# Side-chain replacements in a minibinder against LptC

The target is the bacterial LPS export ABC transporter periplasmic protein LptC.

Target sequence: MKKSLYFFLILLLTSLSCNNPKIKPSIDTSLDIKNMPTQESWNSKVIFSDSGITKAILYAGHLRVFEKEKETLMDENIKVDFYNSDFKITSTITSKKGRVDDVTKDLYAIDSVVAVSDSGTIVTTDELLFRYKDKKIVSDKFVTIFSKTETIKGYGFKSDQDLQNYVVYNITYISKTDSSSNK

Starting binder sequence: MKDYDIKLKALEGDNENPDDGIYIFEVDGKNVYLVEKDGEFDDARAADAEFIFEIDEDFEEYEENDAFTEEELEEIKEAIEEYLEELEEN

Structure prediction before any mutation:
Amino acid sequence: MKKSLYFFLILLLTSLSCNNPKIKPSIDTSLDIKNMPTQESWNSKVIFSDSGITKAILYAGHLRVFEKEKETLMDENIKVDFYNSDFKITSTITSKKGRVDDVTKDLYAIDSVVAVSDSGTIVTTDELLFRYKDKKIVSDKFVTIFSKTETIKGYGFKSDQDLQNYVVYNITYISKTDSSSNK
Amino acid sequence: MKDYDIKLKALEGDNENPDDGIYIFEVDGKNVYLVEKDGEFDDARAADAEFIFEIDEDFEEYEENDAFTEEELEEIKEAIEEYLEELEEN
């Protein structure tokens, strides 16, 4: 009897929900169904752990899970903090948008991407991929790297997760030892 | 000095050793390596295989070749240093 009452009340609540009655769709409704998330949240925090040890924490202003497409879309800014075994942040990635491939767990940081190491190295680009399998950070886009001793610009980037070792490809600019700028 | 066609193909940096690096240049369509230690370039070397960086932990070796003579590699190293100055903004 209590189950039937909750089921009946749930049905009443759903029937009271307004569809978008102001908008008369003139488009293919099958496309609308395919574009609907199975989960949606705001100001989300996602903890990635391995055997009870925190490896990363993802923050997203807006998050949508598309279960059929096996992807998670994020916008309204994202931040990913990467941790070492002592629970200290070794690097942080920020961007305006992101995407997770829910099969591979690969994270794409998209639009206004900034990656910062705990040593103060800064990488800026339009897109970064964190490859979950090998824990590498990569881009095929134009990148700028700012470190204490140099500024490097090129097309293509690869690093470890903590940005300690990195490779820049197709370099178009390099400047060394201009620390006298007093910034 | 001979007019070499130089591009900087790749650079590996190390934040723990910021004055170290591995540079791969393309010089007249051939690979030339420079290793930087403590802010100083070692001798230029020519090799056949793509240089696999230290970040690619499965790399074991590359083979040096005779694409350039030792005198040419000394000249190429100087041309590379001039090229690197040209890559800087004003």
């Amino acid at each position: 009897m209590k189950k039937s009452l909750y089921f009946f009340l749930i049905l009443l609540l759903t029937s009271l929900s307004c569809n978008n009655p102001k908008i008369k769709p003139s488009i293919d409704t099958s496309l609308d169904i395919k574009n609907m998330p199975t989960q949606e949240s705001w100001n989300s925090k996602v903890i990635f752990s391995d055997s009870g040890i925190t490896k990363a924490i993802l923050y997203a202003g807006h998050l949508r899970v598309f279960e059929k497409e096996k992807e998670t879309l994020m916008d309204e800014n994202i931040k990913v903090d990467f941790y070492n075994s002592d629970f200290k942040i070794t690097s942080t990635i920020t961007s305006k948008k992101g995407r997770v491939d829910d099969v591979t767990k690969d994270l794409y940081a998209i639009d206004s991407v900034v990656a910062v190491s705990d040593s103060g190295t800064i990488v800026t680009t339009d897109e970064l991929l964190f490859r979950y399998k090998d824990k590498k950070i990569v881009s095929d886009k134009f990148v700028t790297i700012f470190s204490k001793t140099e500024t490097i610009k090129g097309y293509g980037f690869k690093s470890d997760q903590d940005l300690q070792n990195y490779v820049v490809y197709n370099i178009t600019y390099i400047s060394k030892t201009d620390s006298s700028s007093n910034k | 000095m001979k007019d070499y066609d130089i591009k900087l193909k790749a650079l590996e940096g190390d934040n723990e050793n910021p004055d170290d690096g591995i540079y791969i240049f393309e010089v007249d369509g051939k690979n030339v390596y420079l290793v930087e230690k403590d802010g100083e370039f070692d001798d230029a070397r020519a090799a056949d295989a793509e240089f696999i960086f230290e970040i690619d932990e499965d790399f074991e070796e590359y083979e040096e070749n005779d694409a350039f003579t030792e005198e040419e590699l000394e000249e190429i190293k100087e041309a590379i240093e001039e090229y690197l100055e040209e890559l800087e903004e004003n």

All structures and binding outcomes below come from a computer model's assessment of the interface, and none is measured.

## The first strand and the region around target Lys176

Design 1 applies L8I+L11M+E12K to the starting binder and is predicted to bind much more weakly than this parent, the term used here for the best design so far. All three positions lie in the binder's first strand. In the parent, Leu8 and Leu11 form backbone hydrogen bonds with target Ile171 and Val168, as in a β-sheet shared between the proteins. The side chains of binder Leu8, Leu11 and Glu12 rest against target Ile171, Ile152 and Val167, respectively. The new design has no reliable placement on the target, so the loss cannot be traced to one replacement, and the parent is kept.

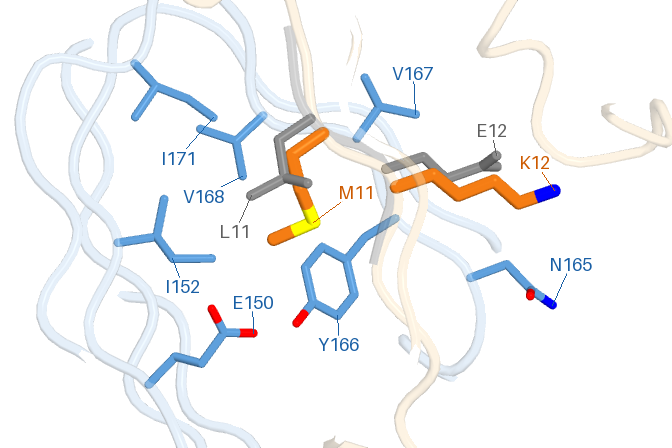
L11M and E12K near target Ile152, Val167 and Val168, with old side chains in gray, new ones in orange and target residues in blue. The close-ups each come from a single predicted structure, whose polar contacts are dashed; the text goes by what most predictions agree on, which may be fewer bonds.

Design 2 carries E36Q, which is expected to hurt binding severely. Glu36, in the binder's third strand, forms a salt bridge with target Lys176. Glutamine is about the same size and still hydrogen-bonds to the lysine, but it is uncharged, which suggests that the negative charge matters here. Binder Leu87 also loses contact with target Thr172. Glu36 stays.

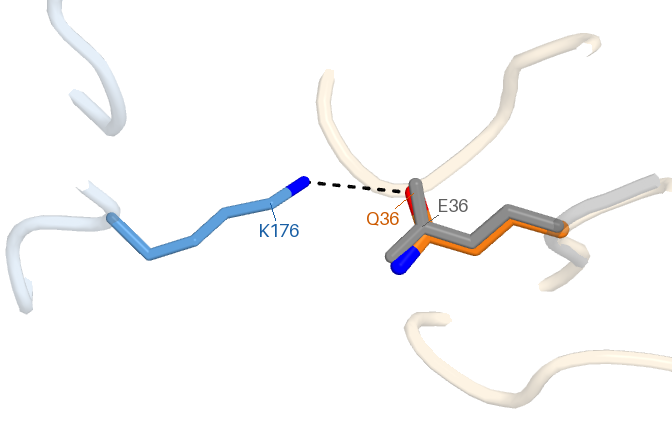
E36Q beside target Lys176.

With E88S, design 3 is predicted to bind more tightly. Position 88, near the end of the binder's helix, lies against target Ser175 whether it holds glutamate or serine, so the contacts do not explain the gain. A small neutral side chain may simply be easier to accommodate there than a long charged one. This design becomes the parent.

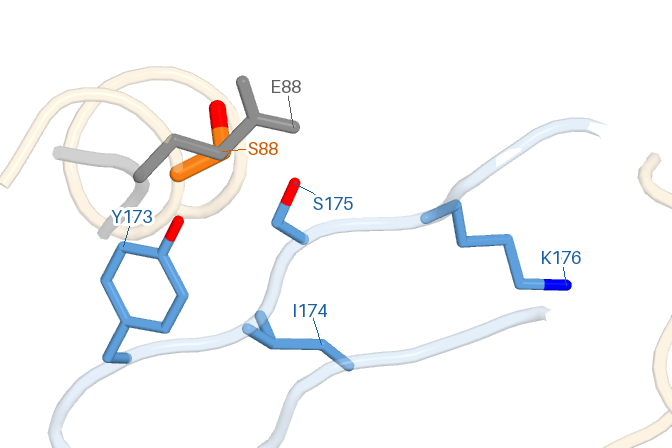
E88S with target Tyr173, Ile174, Ser175 and Lys176.

## The paired strand and the helix

Design 4 combines L11V+D14L+D19W and is expected to bind more weakly. Binder Val11 keeps the backbone bond to target Val168 and adds packing against target Ile152 and Ile171. At the end of the same strand, Asp14 only grazes target residues 164–166, whereas Leu14 leans on target Asn165. Binder loop position 19 makes no lasting contact as either aspartate or tryptophan. The added packing leaves the decline unexplained, although placing greasy side chains in polar or exposed surroundings may carry a cost. None of the three is retained.

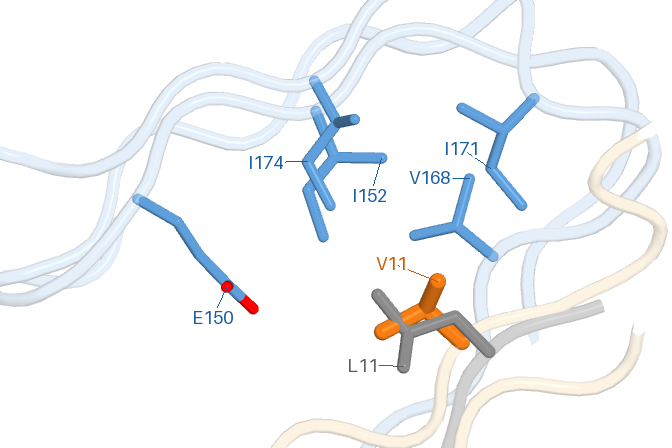
L11V among target Ile152, Val168, Ile171 and Ile174.

In design 5, E12S leads to much weaker predicted binding. The parent's Glu12 lies against target Val167, but Ser12 is found by target Asn170 and Ile171, further along that stretch of the target. Tyr23, in the binder's second strand, also loses its packing against target Ile174. The binder appears to have shifted, perhaps because serine is too small to cover Val167 and help hold the strands in register. The parent is unchanged.

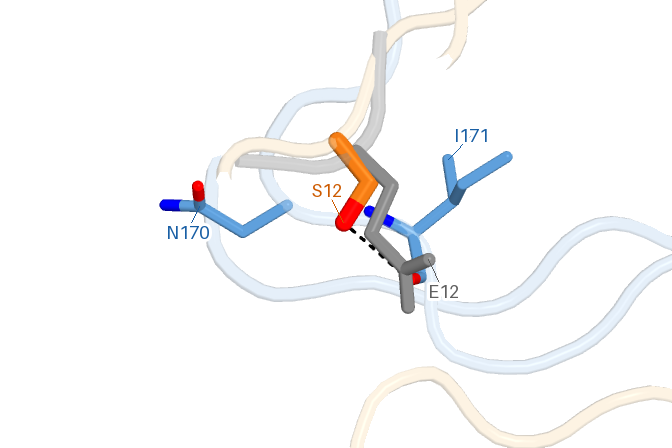
E12S near target Asn170 and Ile171, with the old binder superimposed on the new pose.

L8S+L11I+G13N, in design 6, is expected to hurt considerably. Binder Ser8 still touches target Ile171 and bonds to its backbone, but the backbone-to-backbone bond made by Leu8 is gone. Binder Ile11 keeps its pairing with target Val168 and packs against target Ile152 and Ile171. Asn13 preserves the backbone pairing of Gly13 with target Tyr166, packs against that residue, and adds bonds to the target backbone there and at Gln164.

The binder's adjoining loop rearranges as well. Its Asn15 gives up hydrogen bonds to target Thr121, Leu163 and Gln164 in favor of target Asn165, and its Asp19 meets target Thr149. Disturbance at both ends of the strand plausibly outweighs the new contacts, and the design is dropped.

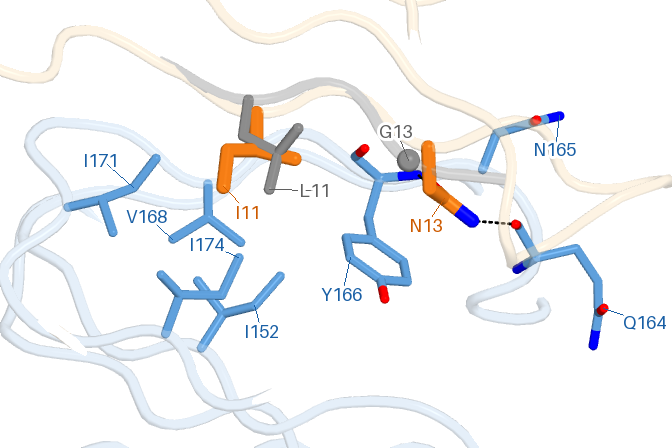
L11I and G13N with target Ile152, Gln164, Tyr166, Val168 and Ile171.

Design 7, with L87Q, is also predicted to bind far more weakly than the parent. Leu87, in the binder's helix, packs against target Thr172 and Ile174, while the polar glutamine makes only glancing contact with this patch. Binder Leu11 gains contact with target Ile171, but that does not compensate. The helix probably needs a hydrophobic side chain here, and Leu87 is kept.

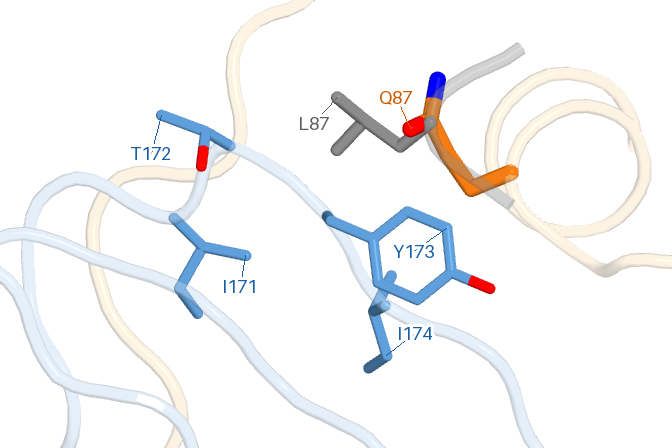
L87Q beside target Ile171, Thr172, Tyr173 and Ile174.

## The junction of strand and loop

Design 8 introduces A10M+D14T+N15Y, a combination expected to hurt binding. In the binder's strand, Met10 extends the contact of Ala10 with target Tyr169 to target Val167, and Thr14 forms hydrogen bonds to target Asn165 and the backbone of Gln164. In the loop, the parent's Asn15 hydrogen-bonds to target Thr121 and the backbone of Leu163. Tyr15 merely packs against those two residues, though it keeps the backbone pairing with target Gln164. Losing the bonds of a compact amide is a plausible cause, but the replacements are not separated. The parent stands.

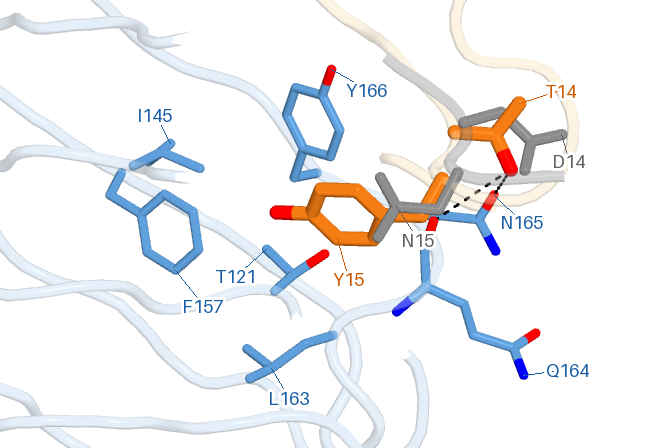
N15Y and D14T near target Thr121, Leu163, Gln164, Asn165 and Tyr166.

D14S alone, in design 9, leaves predicted binding essentially unchanged. Binder Ser14 forms a hydrogen bond to target Asn165, which Asp14 only brushes. Further bonds appear between binder Asn15 and target Ser119, and between binder Tyr23 and target Lys176. Such bonds may be worth little where water is an equally good partner. Asp14 remains.

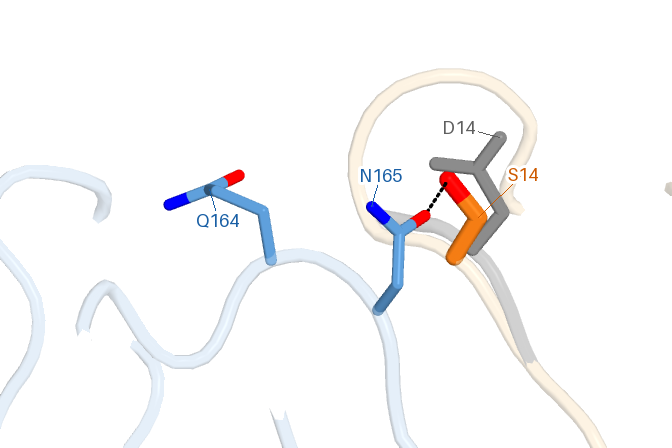
D14S next to target Gln164 and Asn165.

## The shared sheet and its flanking contacts

For design 10, L8F+K9L+L11A, the prediction is much weaker binding. The backbone bonds from these binder positions to target Ile171, Asn170 and Val168 all persist, and Phe8 reaches target Ile174 as well as Ile171. Binder Pro18 and Tyr23 even gain hydrogen bonds to target Thr149 and Lys176. The contacts therefore offer no clear cause. Ala11 may leave too much empty space beside the target's isoleucines, or Leu9 may be poorly suited to the polar target Asn170. The design is not carried forward.

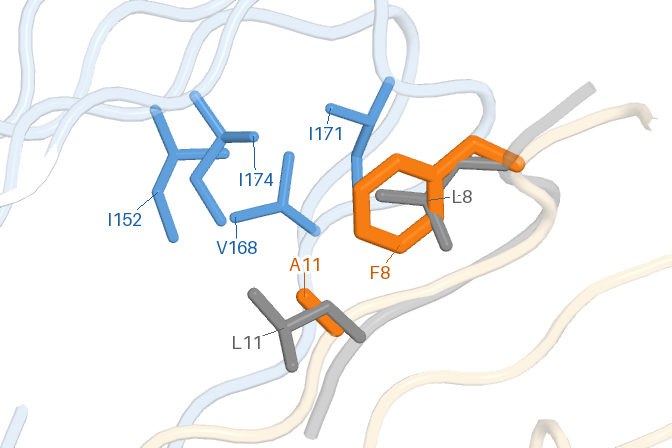
L11A and L8F with target Ile152, Val168, Ile171 and Ile174.

Design 11 makes K9F+D56Y+S88Y and is expected to hurt binding greatly. In the parent, binder Lys9 pairs through its backbone with target Asn170, loop residue Asp56 forms a salt bridge with target Lys158, and Ser88 rests on target Ser175. Aromatic rings at these positions remove charges and add bulk at polar sites. The model cannot place the resulting binder with confidence, so the individual effects are unknown, and the parent is retained.

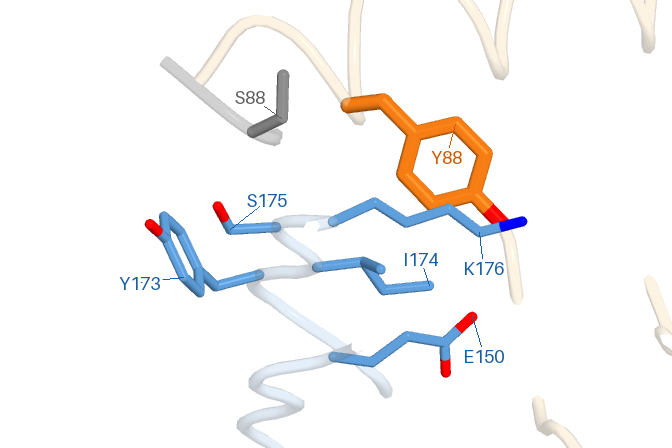
S88Y near target Tyr173, Ile174, Ser175 and Lys176.

Much weaker binding is likewise predicted for design 12, K9T+N15P+E36S, which yields no dependable bound structure. Thr9 shortens the binder side chain by target Asn170. Proline has neither a backbone NH nor a side-chain amide, so it cannot reproduce the bonding of binder Asn15 to target Thr121, Leu163 and Gln164. Ser36 lacks the charge that pairs with target Lys176, a loss already costly in design 2. All three replacements are discarded.

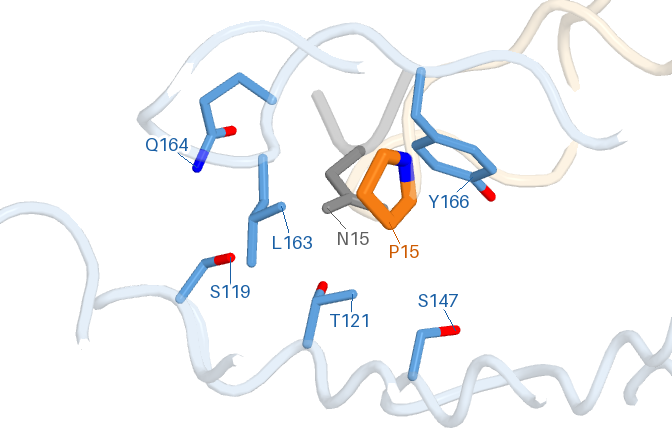
N15P among target Thr121, Leu163, Gln164 and Tyr166.

Design 13 carries L8F+E12F+G13K and is predicted to bind more tightly. Binder Phe8 keeps the backbone bond and packing that Leu8 makes with target Ile171. Phe12 takes over the contact with target Val167, offering a nonpolar ring to a nonpolar partner. Binder Lys13 keeps the backbone bond to target Tyr166 and adds what glycine cannot: side-chain packing against target Tyr166 and Glu150, and a salt bridge to Glu150. It also lies near the like charge of target Lys176, which may offset some of the benefit.

Elsewhere, binder Leu11 gains packing against target Ile171, and binder Pro18 and Tyr23 bond to target Thr149 and Lys176. The new salt bridge is an attractive explanation, but no design isolates it. L8F also occurs in design 10, so it does not ensure a gain by itself. All three replacements pass into the new parent.

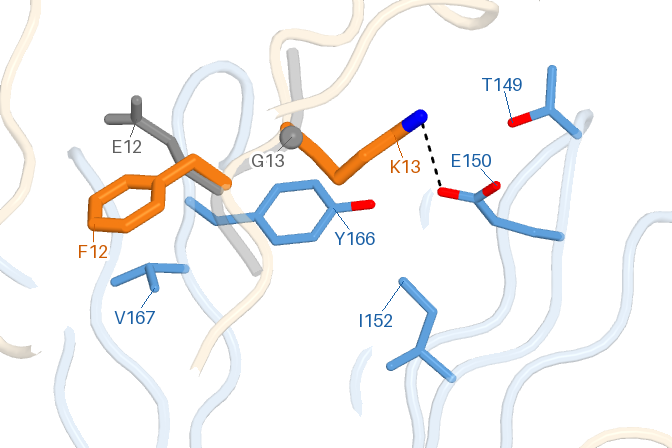
G13K and E12F with target Glu150, Ile152, Tyr166 and Val167.

## Around target Tyr169 and Asn170, and an outlying loop

K9N, in design 14, is expected neither to help nor to hurt appreciably. In the current parent, binder Lys9 bonds to target Asn170 through both backbone and side chain. Asn9 keeps only the backbone bond, while binder Phe53 picks up contact with target Lys158. The lysine's side-chain bond thus seems dispensable, but with no advantage to the change, Lys9 stays.

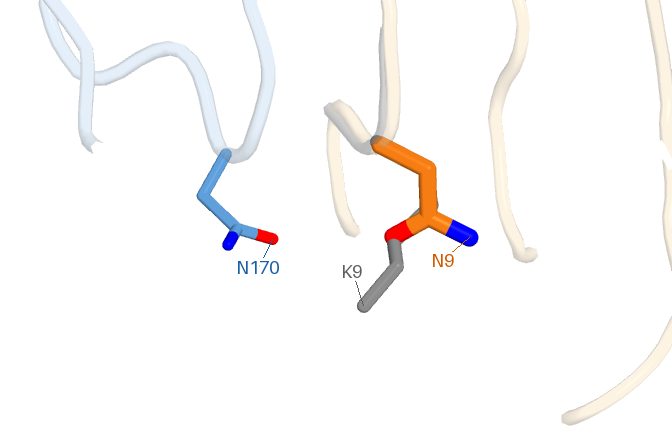
K9N beside target Asn170.

Design 15, with A10N, is predicted to bind more weakly. Binder Ala10 sits against target Tyr169. Asn10 touches both target Tyr169 and Val167, and binder Ile55 gains contact with target Asn165. The amide finds no hydrogen-bond partner on the target, however, and may be costly to bury against these largely nonpolar side chains. Since Met10 also appears in a less favorable design, size may matter too. Ala10 is kept.

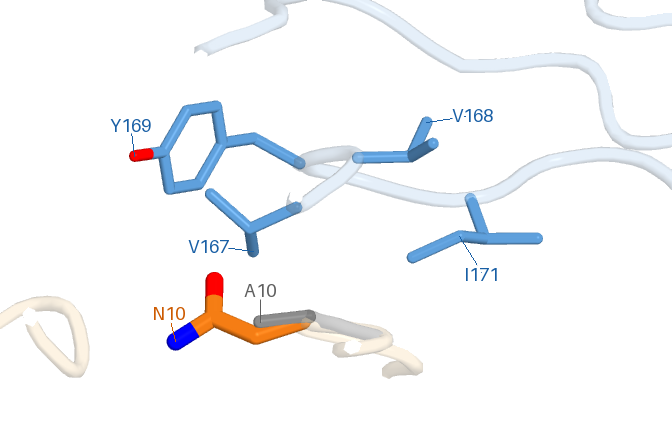
A10N near target Val167, Val168, Tyr169 and Ile171.

Design 16 makes D58E, with little change in predicted binding. This binder loop position has no persistent contact with the target as either residue, and the charge is conserved. The side-chain bond from binder Lys9 to target Asn170 disappears, again without evident cost. The parent is retained.

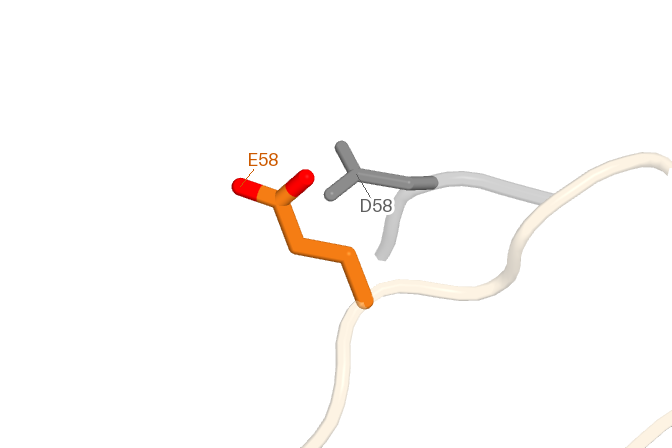
D58E, with no target residue close enough to be drawn.

## The selected binder and the target's preferences

Design 13 is the best overall. It differs from the starting binder by L8F+E12F+G13K+E88S, has a confidently modelled interface, and is predicted to bind more tightly than the start.

Final binder sequence: MKDYDIKFKALFKDNENPDDGIYIFEVDGKNVYLVEKDGEFDDARAADAEFIFEIDEDFEEYEENDAFTEEELEEIKEAIEEYLEELSEN

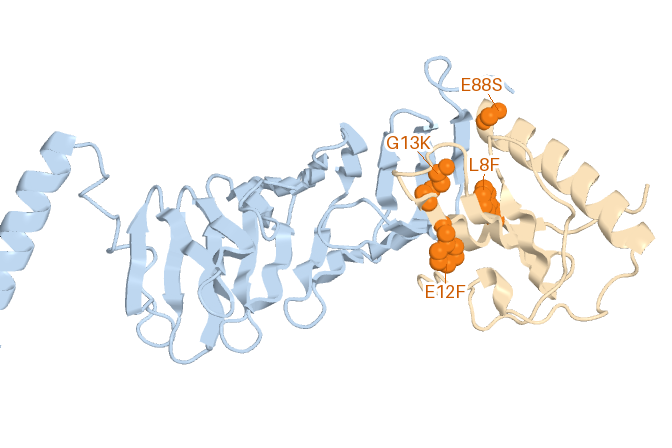
The whole final complex, with the target in pale blue, the binder in pale orange and the side chains that differ from the start as orange spheres.

The predictions favor a binder strand that pairs through its backbone with target Tyr166, Val168, Asn170 and Ile171 and covers the nearby nonpolar side chains. In the best design, binder Phe8 lies on target Ile171, Leu11 on target Ile152 and Ile171, Phe12 on target Val167, and the small Ala10 on target Tyr169. Binder Lys13 complements target Glu150, although its benefit is seen only together with the two phenylalanines. Every design that replaces Leu11 or Asn15 fares worse, always alongside other changes. This argues tentatively for keeping the leucine, and the asparagine that bonds to target Thr121, Leu163 and Gln164.

Beyond the strand, single replacements favor a negative charge at binder position 36 for target Lys176, a hydrophobic residue at 87 against target Thr172, and serine over glutamate at 88 beside target Ser175. Binder positions 9, 14 and 58 tolerate the polar replacements tested alone, without gain. The changes to avoid are neutralizing Glu36, making position 10 or 87 polar, and shrinking position 12 to serine. Added contacts are not enough to improve predicted binding: the model favors side chains that match the target's local chemistry while preserving the strand pairing.